Researcher: The target is a DUF3562 domain-containing protein from Mycobacterium: MVQVSEERLLADIERRLAGEFPRFAADDVGDLLRQEHARFRGSRIRDYVTLLAEKRARDELKRRLN

The starting antibody Fv, numbered sequentially along each chain: VH: QVQLQESGPGLVKPSETLSLTCTVSGGSVSSSDYAWGWIRQPPGKGLEWIGSIYRYEITPYNPSLKSRVTISVDTSKNQFSLKMNSMTAADTAVYYCARADVGSASPDSLTILVFFDYWGQGTLVTVSS VL: QSALTQPPSVSGAPGQRVAISCTGSSANIGAGNSVHWYQQLPRTAPKLLIYGSNKRPSGVPDRFSGSQSGTSASLVITGLQPEDEADYFCQSLDSSPVQLVFGTGTKVTVL

The two are predicted to dock like this:
């Protein structure tokens, strides 16, 4: 199984989140995602970081729509 | 509401490859909120995590099994699968598929939770001549 | 390969309190990683009982509770009932190496 870089995964996540939340500018979605991801910069556990960053970014975007 | 169902052969010959499939219903294997895992339990013994997959391509594996395990997703069938090479009698076990929830509800954002909230019924795989 | 140690069995009479220990290391529970608990009734799949060390999913009675301190966690069952006779497994995230680890399992017997 080939592992994909976190950078590539984040780019894919940003594109999907921007499509899911068209009311937000794509740059704002990307900034939020990278902000959430950066919280885990020092973590030794990398296998779940992009999943968690996406989940946290989605929750925040949902919160902002209300 | 999510249901998981294992399928595959119940008997595997030594040195051959095990191939199991988990069909997900009431939810999507493509969900970005969850990972999808395989856990096994030898008869009368404890649980051993084999590996998980999320987002198509991230596949954390049990380090002791990593060299012979592959987990994959088929989004068109809403399934994920386990292949395990070089089976031996020690691999005889009930094999479970399960959905993993991933969170950070710990006191710090660096602490990661991974737990299995829905399990399949399990399928016994016997490795024998 | 389990890295978390549990007693092989505990027992109690109906209505009693039992506690199940789950002992890990500095690489898992001692690193602050949460502990999750599963109940496995005879000949059935495991079922999530406690997550995040002390949270109960919907449908789990409040007589089940969990806690965590140091390198150990505990599952407590108060008001023990015959249907609680099962195997119980703890689980955590290990950081060296990165993996999910289960406890060795505890059989609860109701006398």
């Amino acid at each position: 199984m080939v592992q994909v870089s976190e950078e590539r995964l984040l780019a894919d996540i940003e594109r999907r989140l921007a499509g899911e939340f068209p009311r937000f500018a794509a740059d704002d979605v990307g900034d939020l995602l990278r902000q959430e991801h950066a919280r885990f910069r020092g973590s030794r556990i990398r296998d779940y970081v992009t999943l968690l960053a996406e989940k946290r970014a989605r929750d925040e975007l949902k919160r902002r729509l209300n | 509401q999510v249901q998981l169902q294992e399928s595959g052969p119940g008997l595997v010959k030594p040195s051959e490859t095990l191939s199991l499939t988990c069909t997900v219903s009431g939810g999507s294997v493509s969900s970005s909120d969850y990972a999808w895992g395989w856990i096994r339990q030898p008869p009368g013994k404890g649980l051993e995590w084999i590996g998980s997959i999320y987002r198509y391509e991230i596949t954390p594996y049990n380090p002791s099994l990593k060299s012979r395990v592959t987990i994959s997703v088929d989004t068109s069938k809403n399934q994920f699968s386990l292949k395990m090479n070089s089976m031996t009698a020690a691999d005889t076990a009930v094999y479970y598929c399960a959905r993993a929830d991933v969170g950070s509800a710990s006191p710090d954002s660096l602490t990661i939770l991974v737990f299995f909230d829905y399990w399949g019924q399990g399928t016994l795989v016997t490795v024998s001549s | 390969q389990s890295a978390l140690t549990q007693p092989p069995s505990v027992s109690g009479a109906p209505g009693q309190r039992v506690a199940i220990s789950c002992t890990g290391s500095s690489a898992n529970i001692g690193a602050g990683n949460s502990v999750h608990w599963y109940q496995q009734l005879p000949r059935t799949a495991p079922k999530l009982l406690i997550y995040g060390s002390n949270k109960r999913p919907s449908g789990v009675p409040d007589r089940f509770s969990g806690s965590q301190s140091g390198t150990s966690a505990s599952l407590v069952i108060t008001g023990l009932q015959p249907e609680d006779e099962a195997d119980y497994f703890c689980q955590s995230l290990d950081s060296s190496p990165v993996q999910l680890v289960f406890g060795t399992g505890t059989k609860v017997t109701v006398l």

Modeller: All structures and binding effects here come from computation, not measurement.

Researcher: Does heavy-chain E57R improve recognition of the target?

Modeller: No, predicted recognition is about the same. Neither glutamate nor arginine at this CDR-H2 position holds a steady target contact, which may explain why reversing the charge matters little.

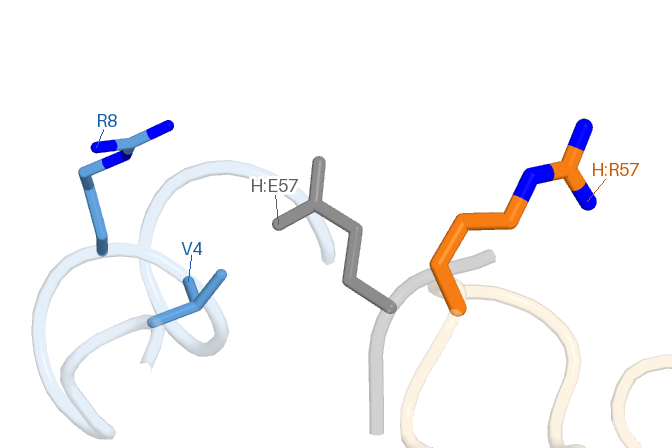
Heavy-chain E57R with target Val4 and Arg8; in close-ups the old side chain is gray, the new one orange and target residues blue. Only one of the repeated predictions is pictured each time, with dashes for its possible hydrogen bonds; the text goes by what most predictions agree on, which may be fewer bonds.

Researcher: Claim: heavy-chain E57A makes a better binder than the current lead. Agree?

Modeller: Disagree; it's predicted to be about equal. Alanine makes no lasting contact either, so this side chain seems dispensable.

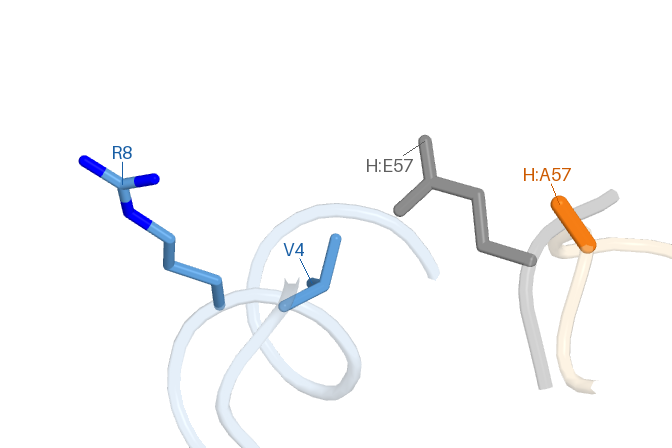
Heavy-chain E57A with target Val4 and Arg8.

Researcher: Suppose we introduce heavy-chain S32D and T59W. What happens?

Modeller: Predicted binding weakens sharply, with no reliable placement on the target. Ser32 in CDR-H1 hydrogen-bonds to target Glu54 and Arg58, and aspartate could repel that glutamate. Thr59 has no steady contact, but tryptophan's bulk could also be responsible.

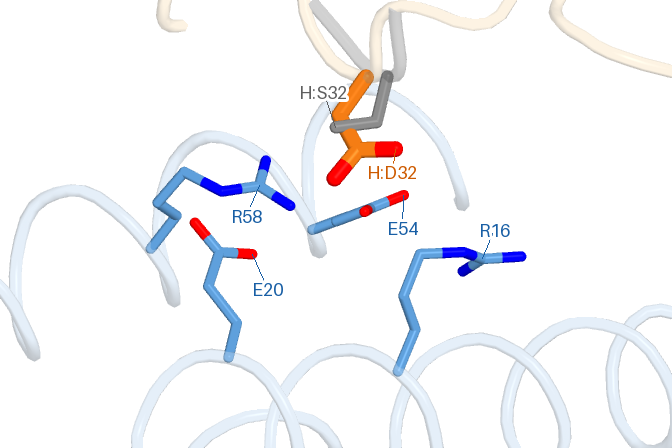
Heavy-chain S32D laid onto the earlier pose, with target Arg16, Glu20, Glu54 and Arg58.

Researcher: True or false: heavy-chain S104F with light-chain S95F strengthens binding.

Modeller: False; predicted binding is essentially unchanged. In CDR-H3, Phe104 trades serine's hydrogen bond to target Arg56 for packing against Phe40, Leu52 and Arg56. Light-chain Phe95 adds target Arg44 to its Ile45 contact. Heavy-chain Asp101 and Val102 lose their bonds to target Lys55, perhaps offsetting the gains.

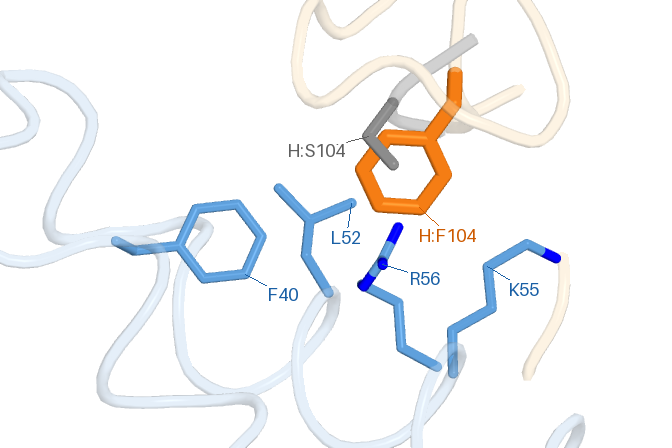
Heavy-chain S104F with target Phe40, Leu52, Lys55 and Arg56.

Researcher: Can you tell me whether heavy-chain I58L with V102K damages the interface?

Modeller: Yes, predicted binding suffers badly, and no dependable pose emerges. Ile58 rests against target Leu9, and Val102 against Tyr48 and Leu51. Putting a charge on that hydrophobic patch is the likelier problem, though neither substitution is tested alone.

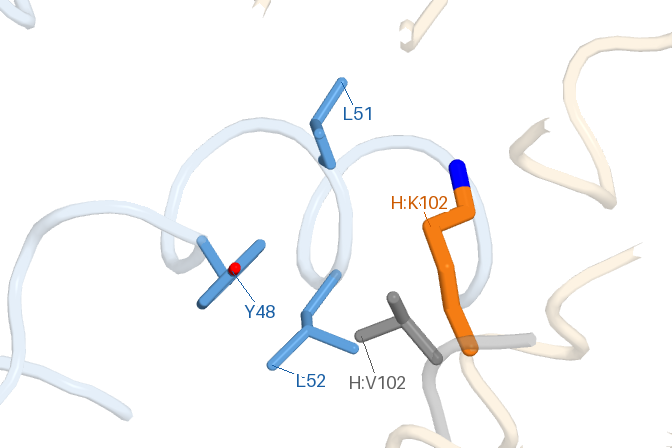
Heavy-chain V102K with target Tyr48, Leu51 and Leu52.

Researcher: Does heavy-chain V102L with S109D weaken the interaction?

Modeller: Yes, the predicted interaction weakens and the pose becomes uncertain. Leucine is hydrophobic like valine but differently shaped, while Ser109 only grazes target Arg56. Without dependable new contacts, the cause stays open.

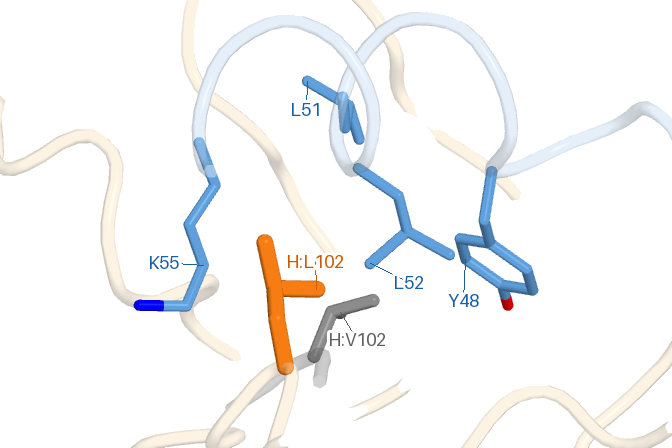
Heavy-chain V102L with target Tyr48, Leu51, Leu52 and Lys55.

Researcher: Does heavy-chain S104T with light-chain D94N improve recognition?

Modeller: Yes, predicted recognition improves, making this the current lead. Thr104 keeps the hydrogen bond to target Arg56 and, with its extra methyl, also packs against Phe40 and Leu52. That plausibly helps, although light-chain position 94, without steady contacts before or after, could contribute indirectly.

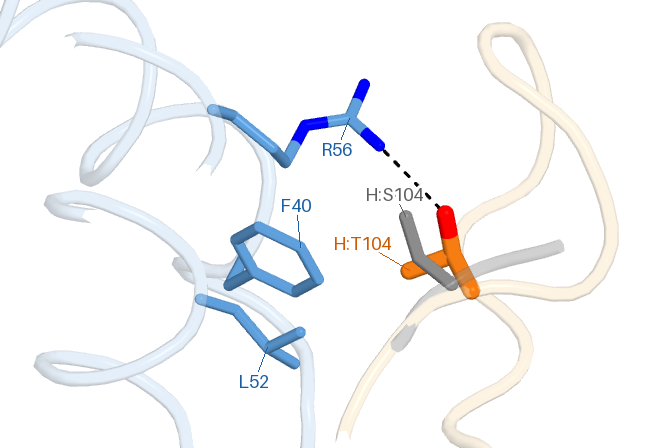
Heavy-chain S104T with target Phe40, Leu52 and Arg56.

Researcher: Claim: heavy-chain V114D with light-chain V98M beats the current lead. Agree?

Modeller: Disagree; it's predicted to bind far worse, with no trustworthy pose. Heavy-chain Val114 lies against target Tyr48, and light-chain Val98 against Ile45. Burying aspartate is probably costly, and the longer methionine may also fit poorly.

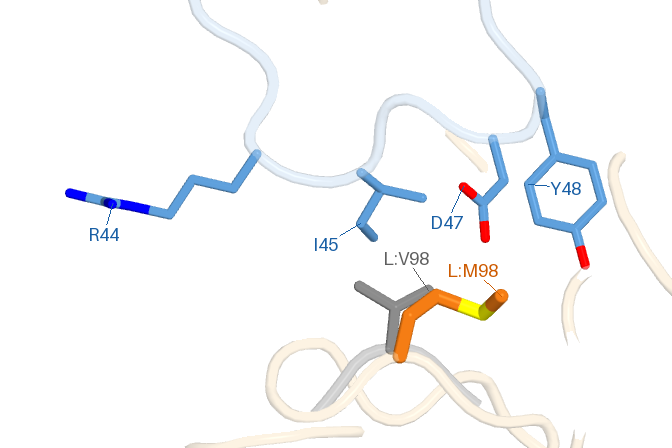
Light-chain V98M laid onto the earlier pose, with target Arg44, Ile45, Asp47 and Tyr48.

Researcher: Suppose heavy-chain I58W and S106Y go in. What then?

Modeller: Binding would probably weaken. Position 58 leaves target Leu9 for Asp47 and Tyr48, and the pose shifts, perhaps to accommodate tryptophan. Position 106 goes from brushing target Arg56 to no steady contact.

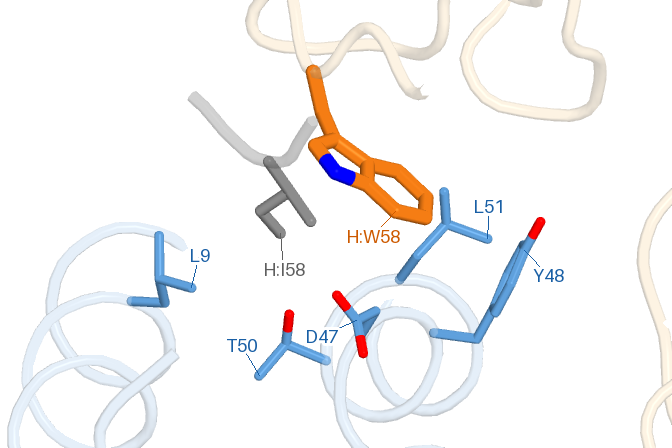
Heavy-chain I58W with target Leu9, Asp47, Tyr48, Thr50 and Leu51.

Researcher: True or false: heavy-chain D33E with L110P strengthens binding.

Modeller: False; computed binding hardly moves. Glu33 still leans on target Lys55 but approaches the like-charged target Asp59. Pro110 loses most of leucine's packing on target Arg39 and Phe40, while heavy-chain Ile112 picks up Phe40, possibly compensating.

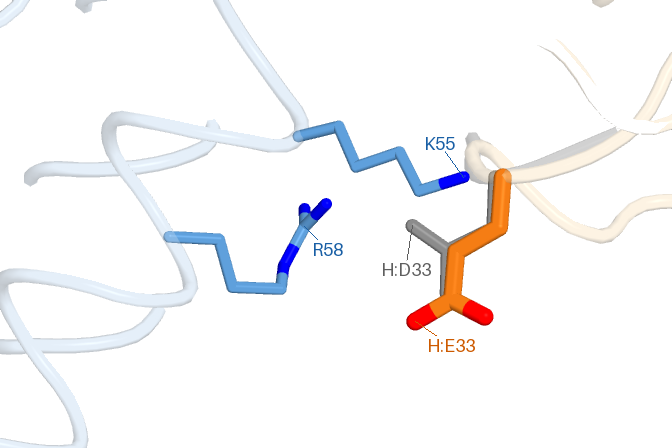
Heavy-chain D33E with target Lys55 and Arg58.

Researcher: Would heavy-chain R55Q damage the interface?

Modeller: No, it's predicted to benefit binding, and becomes the current lead. Arg55 in CDR-H2 forms a salt bridge with target Glu54 but sits near the positive Arg16. Neutral glutamine avoids that repulsion, hydrogen-bonds to Glu54 and to Thr50's side chain and backbone, and packs against Thr50 and Leu51. Together these apparently outweigh the salt bridge.

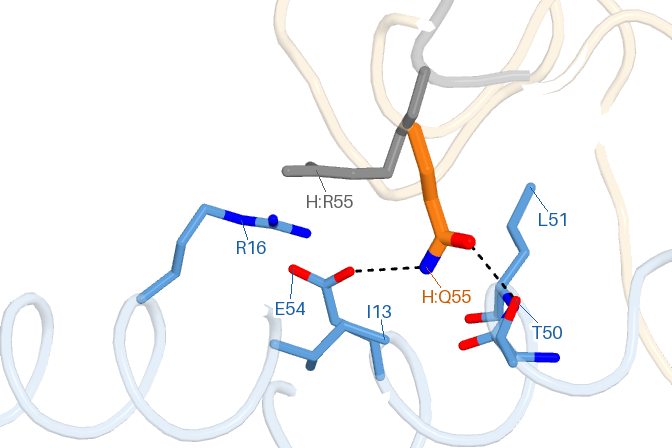
Heavy-chain R55Q with target Ile13, Arg16, Thr50, Leu51 and Glu54.

Researcher: Does light-chain L93R with L100N weaken the interaction?

Modeller: No, the modelled interaction is essentially unaffected. In CDR-L3, position 93 exchanges packing on target Ile45 for a salt bridge with Asp47, and position 100 gives up a marginal touch on Tyr48. Heavy-chain Ile112 also loses Ile45, so gains and losses may cancel.

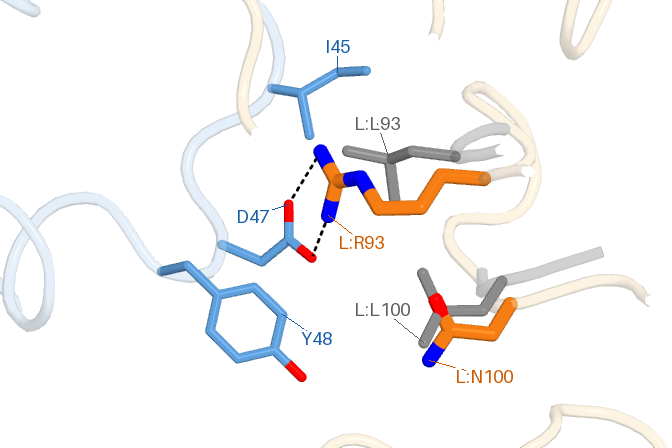
Light-chain L93R and L100N with target Ile45, Asp47 and Tyr48.

Researcher: Does heavy-chain Q55H improve recognition?

Modeller: No, predicted recognition worsens. Histidine still bonds to target Thr50 and adds Ile13 packing and a bond to Leu51's backbone, but loses the bonds to Glu54 and Thr50's backbone. Flexible glutamine seems to match these polar partners better than a rigid ring.

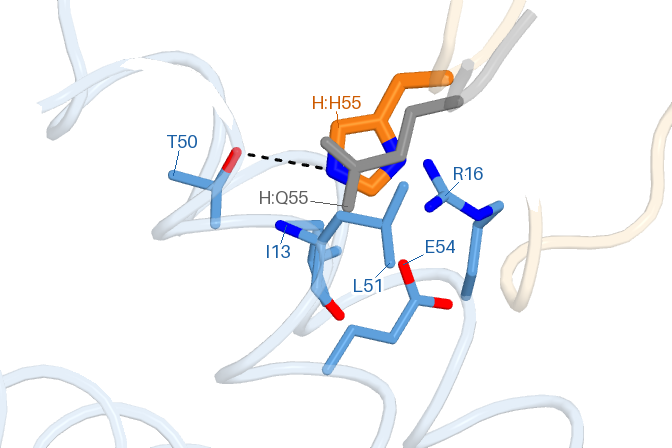
Heavy-chain Q55H with target Ile13, Arg16, Thr50, Leu51 and Glu54.

Researcher: Claim: heavy-chain S32T with light-chain S34Y beats the current lead. Agree?

Modeller: Agree, it's predicted to bind better, and is carried forward. Heavy-chain Thr32 retains serine's hydrogen bonds to target Glu54 and Arg58 and its packing on Glu54. Light-chain position 34 makes no steady contact either way. The contacts don't explain this gain.

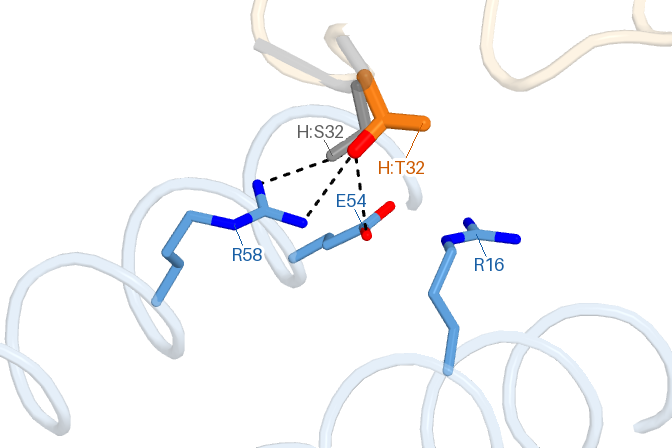
Heavy-chain S32T with target Arg16, Glu54 and Arg58.

Researcher: Suppose we add heavy-chain Y54P and light-chain V98I?

Modeller: Binding would probably weaken greatly. Heavy-chain Tyr54 packs against target Tyr48 and Leu51 and bonds to Tyr48's backbone; proline only skims Asp47 and Leu51. Neighboring Gln55 loses target Thr50, suggesting a disturbed loop. Light-chain Ile98 keeps target Ile45 but loses Asp47.

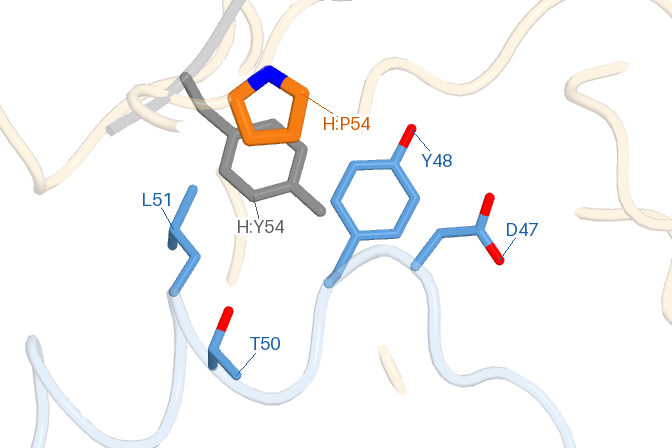
Heavy-chain Y54P with target Asp47, Tyr48, Thr50 and Leu51.

Researcher: True or false: heavy-chain D101K with V102L strengthens binding.

Modeller: False; predicted binding gets much weaker. Lys101 forfeits aspartate's salt bridge with target Lys55. Leu102 still packs against target Tyr48, Leu51 and Leu52, but its backbone bond to Lys55 disappears. Heavy-chain Thr32 loses its hydrogen bonds too, so the disruption seems to spread.

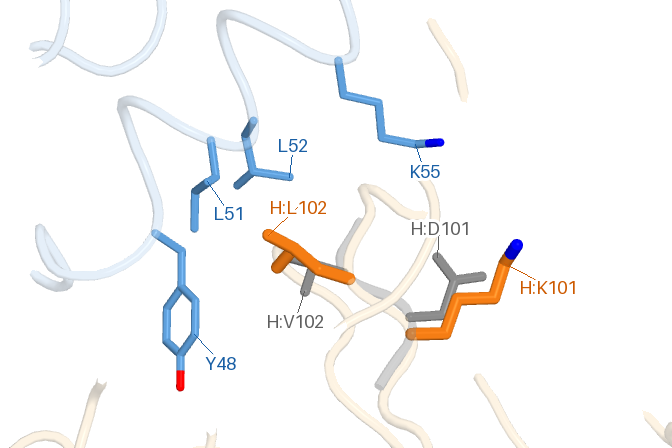
Heavy-chain V102L and D101K with target Tyr48, Leu51, Leu52 and Lys55.

Researcher: Would heavy-chain Y54Q with I58L damage the interface?

Modeller: Yes, binding likely suffers. Gln54 keeps target Leu51 and bonds to Asp47's backbone, but loses Tyr48, while heavy-chain Gln55 loosens its hold on target Thr50. Leu58 still meets target Leu9, so the missing aromatic ring is the stronger suspect.

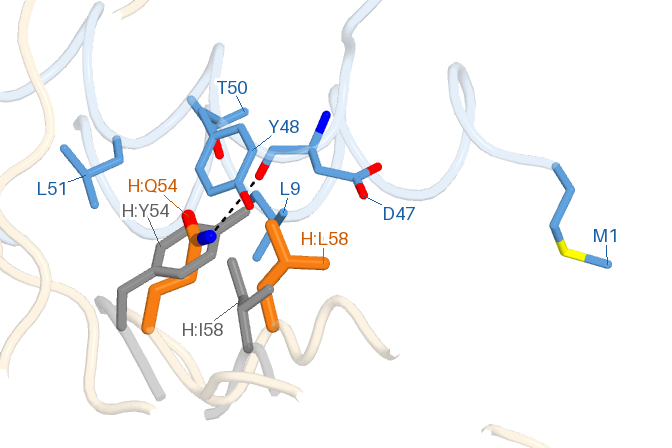
Heavy-chain Y54Q and I58L with target Met1, Leu9, Asp47, Tyr48, Thr50 and Leu51.

Researcher: Does heavy-chain Y34A with L110Q weaken the interaction?

Modeller: No, the predicted interaction stays about level. Position 34 only grazes target Leu51 with either residue. Leu110 lies against target Phe40 and Gly42; glutamine keeps Phe40, reaches Ser43 and bonds to the Arg39 and Arg41 backbones, apparently an even trade.

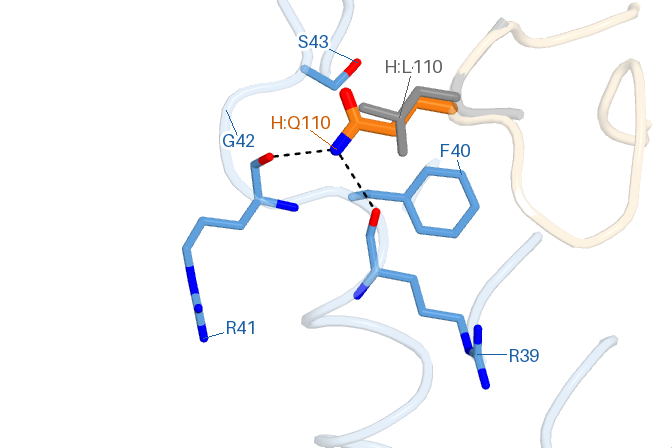
Heavy-chain L110Q with target Arg39, Phe40, Arg41, Gly42 and Ser43.

Researcher: Which design comes out best overall?

Modeller: The one carrying heavy-chain S32T, R55Q and S104T with light-chain S34Y and D94N. It has a confident modelled interface and is predicted to bind far better than the start: VH: QVQLQESGPGLVKPSETLSLTCTVSGGSVSSTDYAWGWIRQPPGKGLEWIGSIYQYEITPYNPSLKSRVTISVDTSKNQFSLKMNSMTAADTAVYYCARADVGTASPDSLTILVFFDYWGQGTLVTVSS VL: QSALTQPPSVSGAPGQRVAISCTGSSANIGAGNYVHWYQQLPRTAPKLLIYGSNKRPSGVPDRFSGSQSGTSASLVITGLQPEDEADYFCQSLNSSPVQLVFGTGTKVTVL

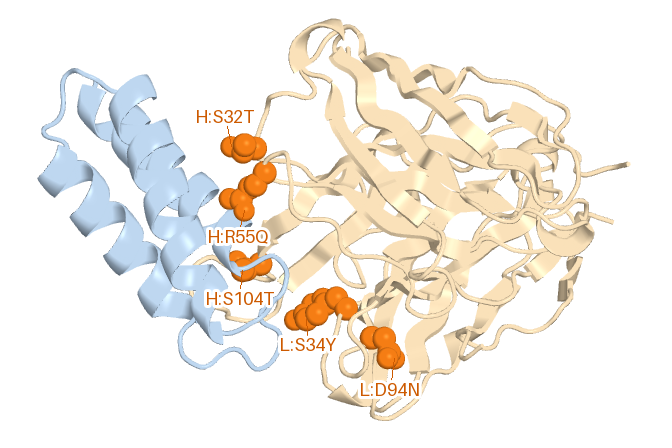
The final complex, target pale blue and binder pale orange, with side chains that differ from the start as orange spheres.

Researcher: What does this target want from a binder?

Modeller: The predictions favor hydrophobic cover for target Tyr48, Leu51 and Leu52, from heavy-chain Tyr54, Val102 and Val114. Heavy-chain Ile58 covers target Leu9, while heavy-chain Ile112 and light-chain Leu93, Ser95 and Val98 meet target Ile45.

Around that, they favor matched polar groups on the heavy chain: a small hydroxyl side chain at 32 for target Glu54 and Arg58, neutral glutamine at 55 for Thr50 and Glu54, aspartate at 101 for Lys55, and threonine at 104 for Arg56, Phe40 and Leu52. Heavy-chain positions 34, 57 and 110 appear tolerant.

They disfavor arginine or histidine at heavy-chain 55. On evidence from paired substitutions only, they also argue against charges at heavy-chain 32, 102 or 114, leucine at 102, tryptophan at 58, reversing the charge at 101, and losing the aromatic ring at 54.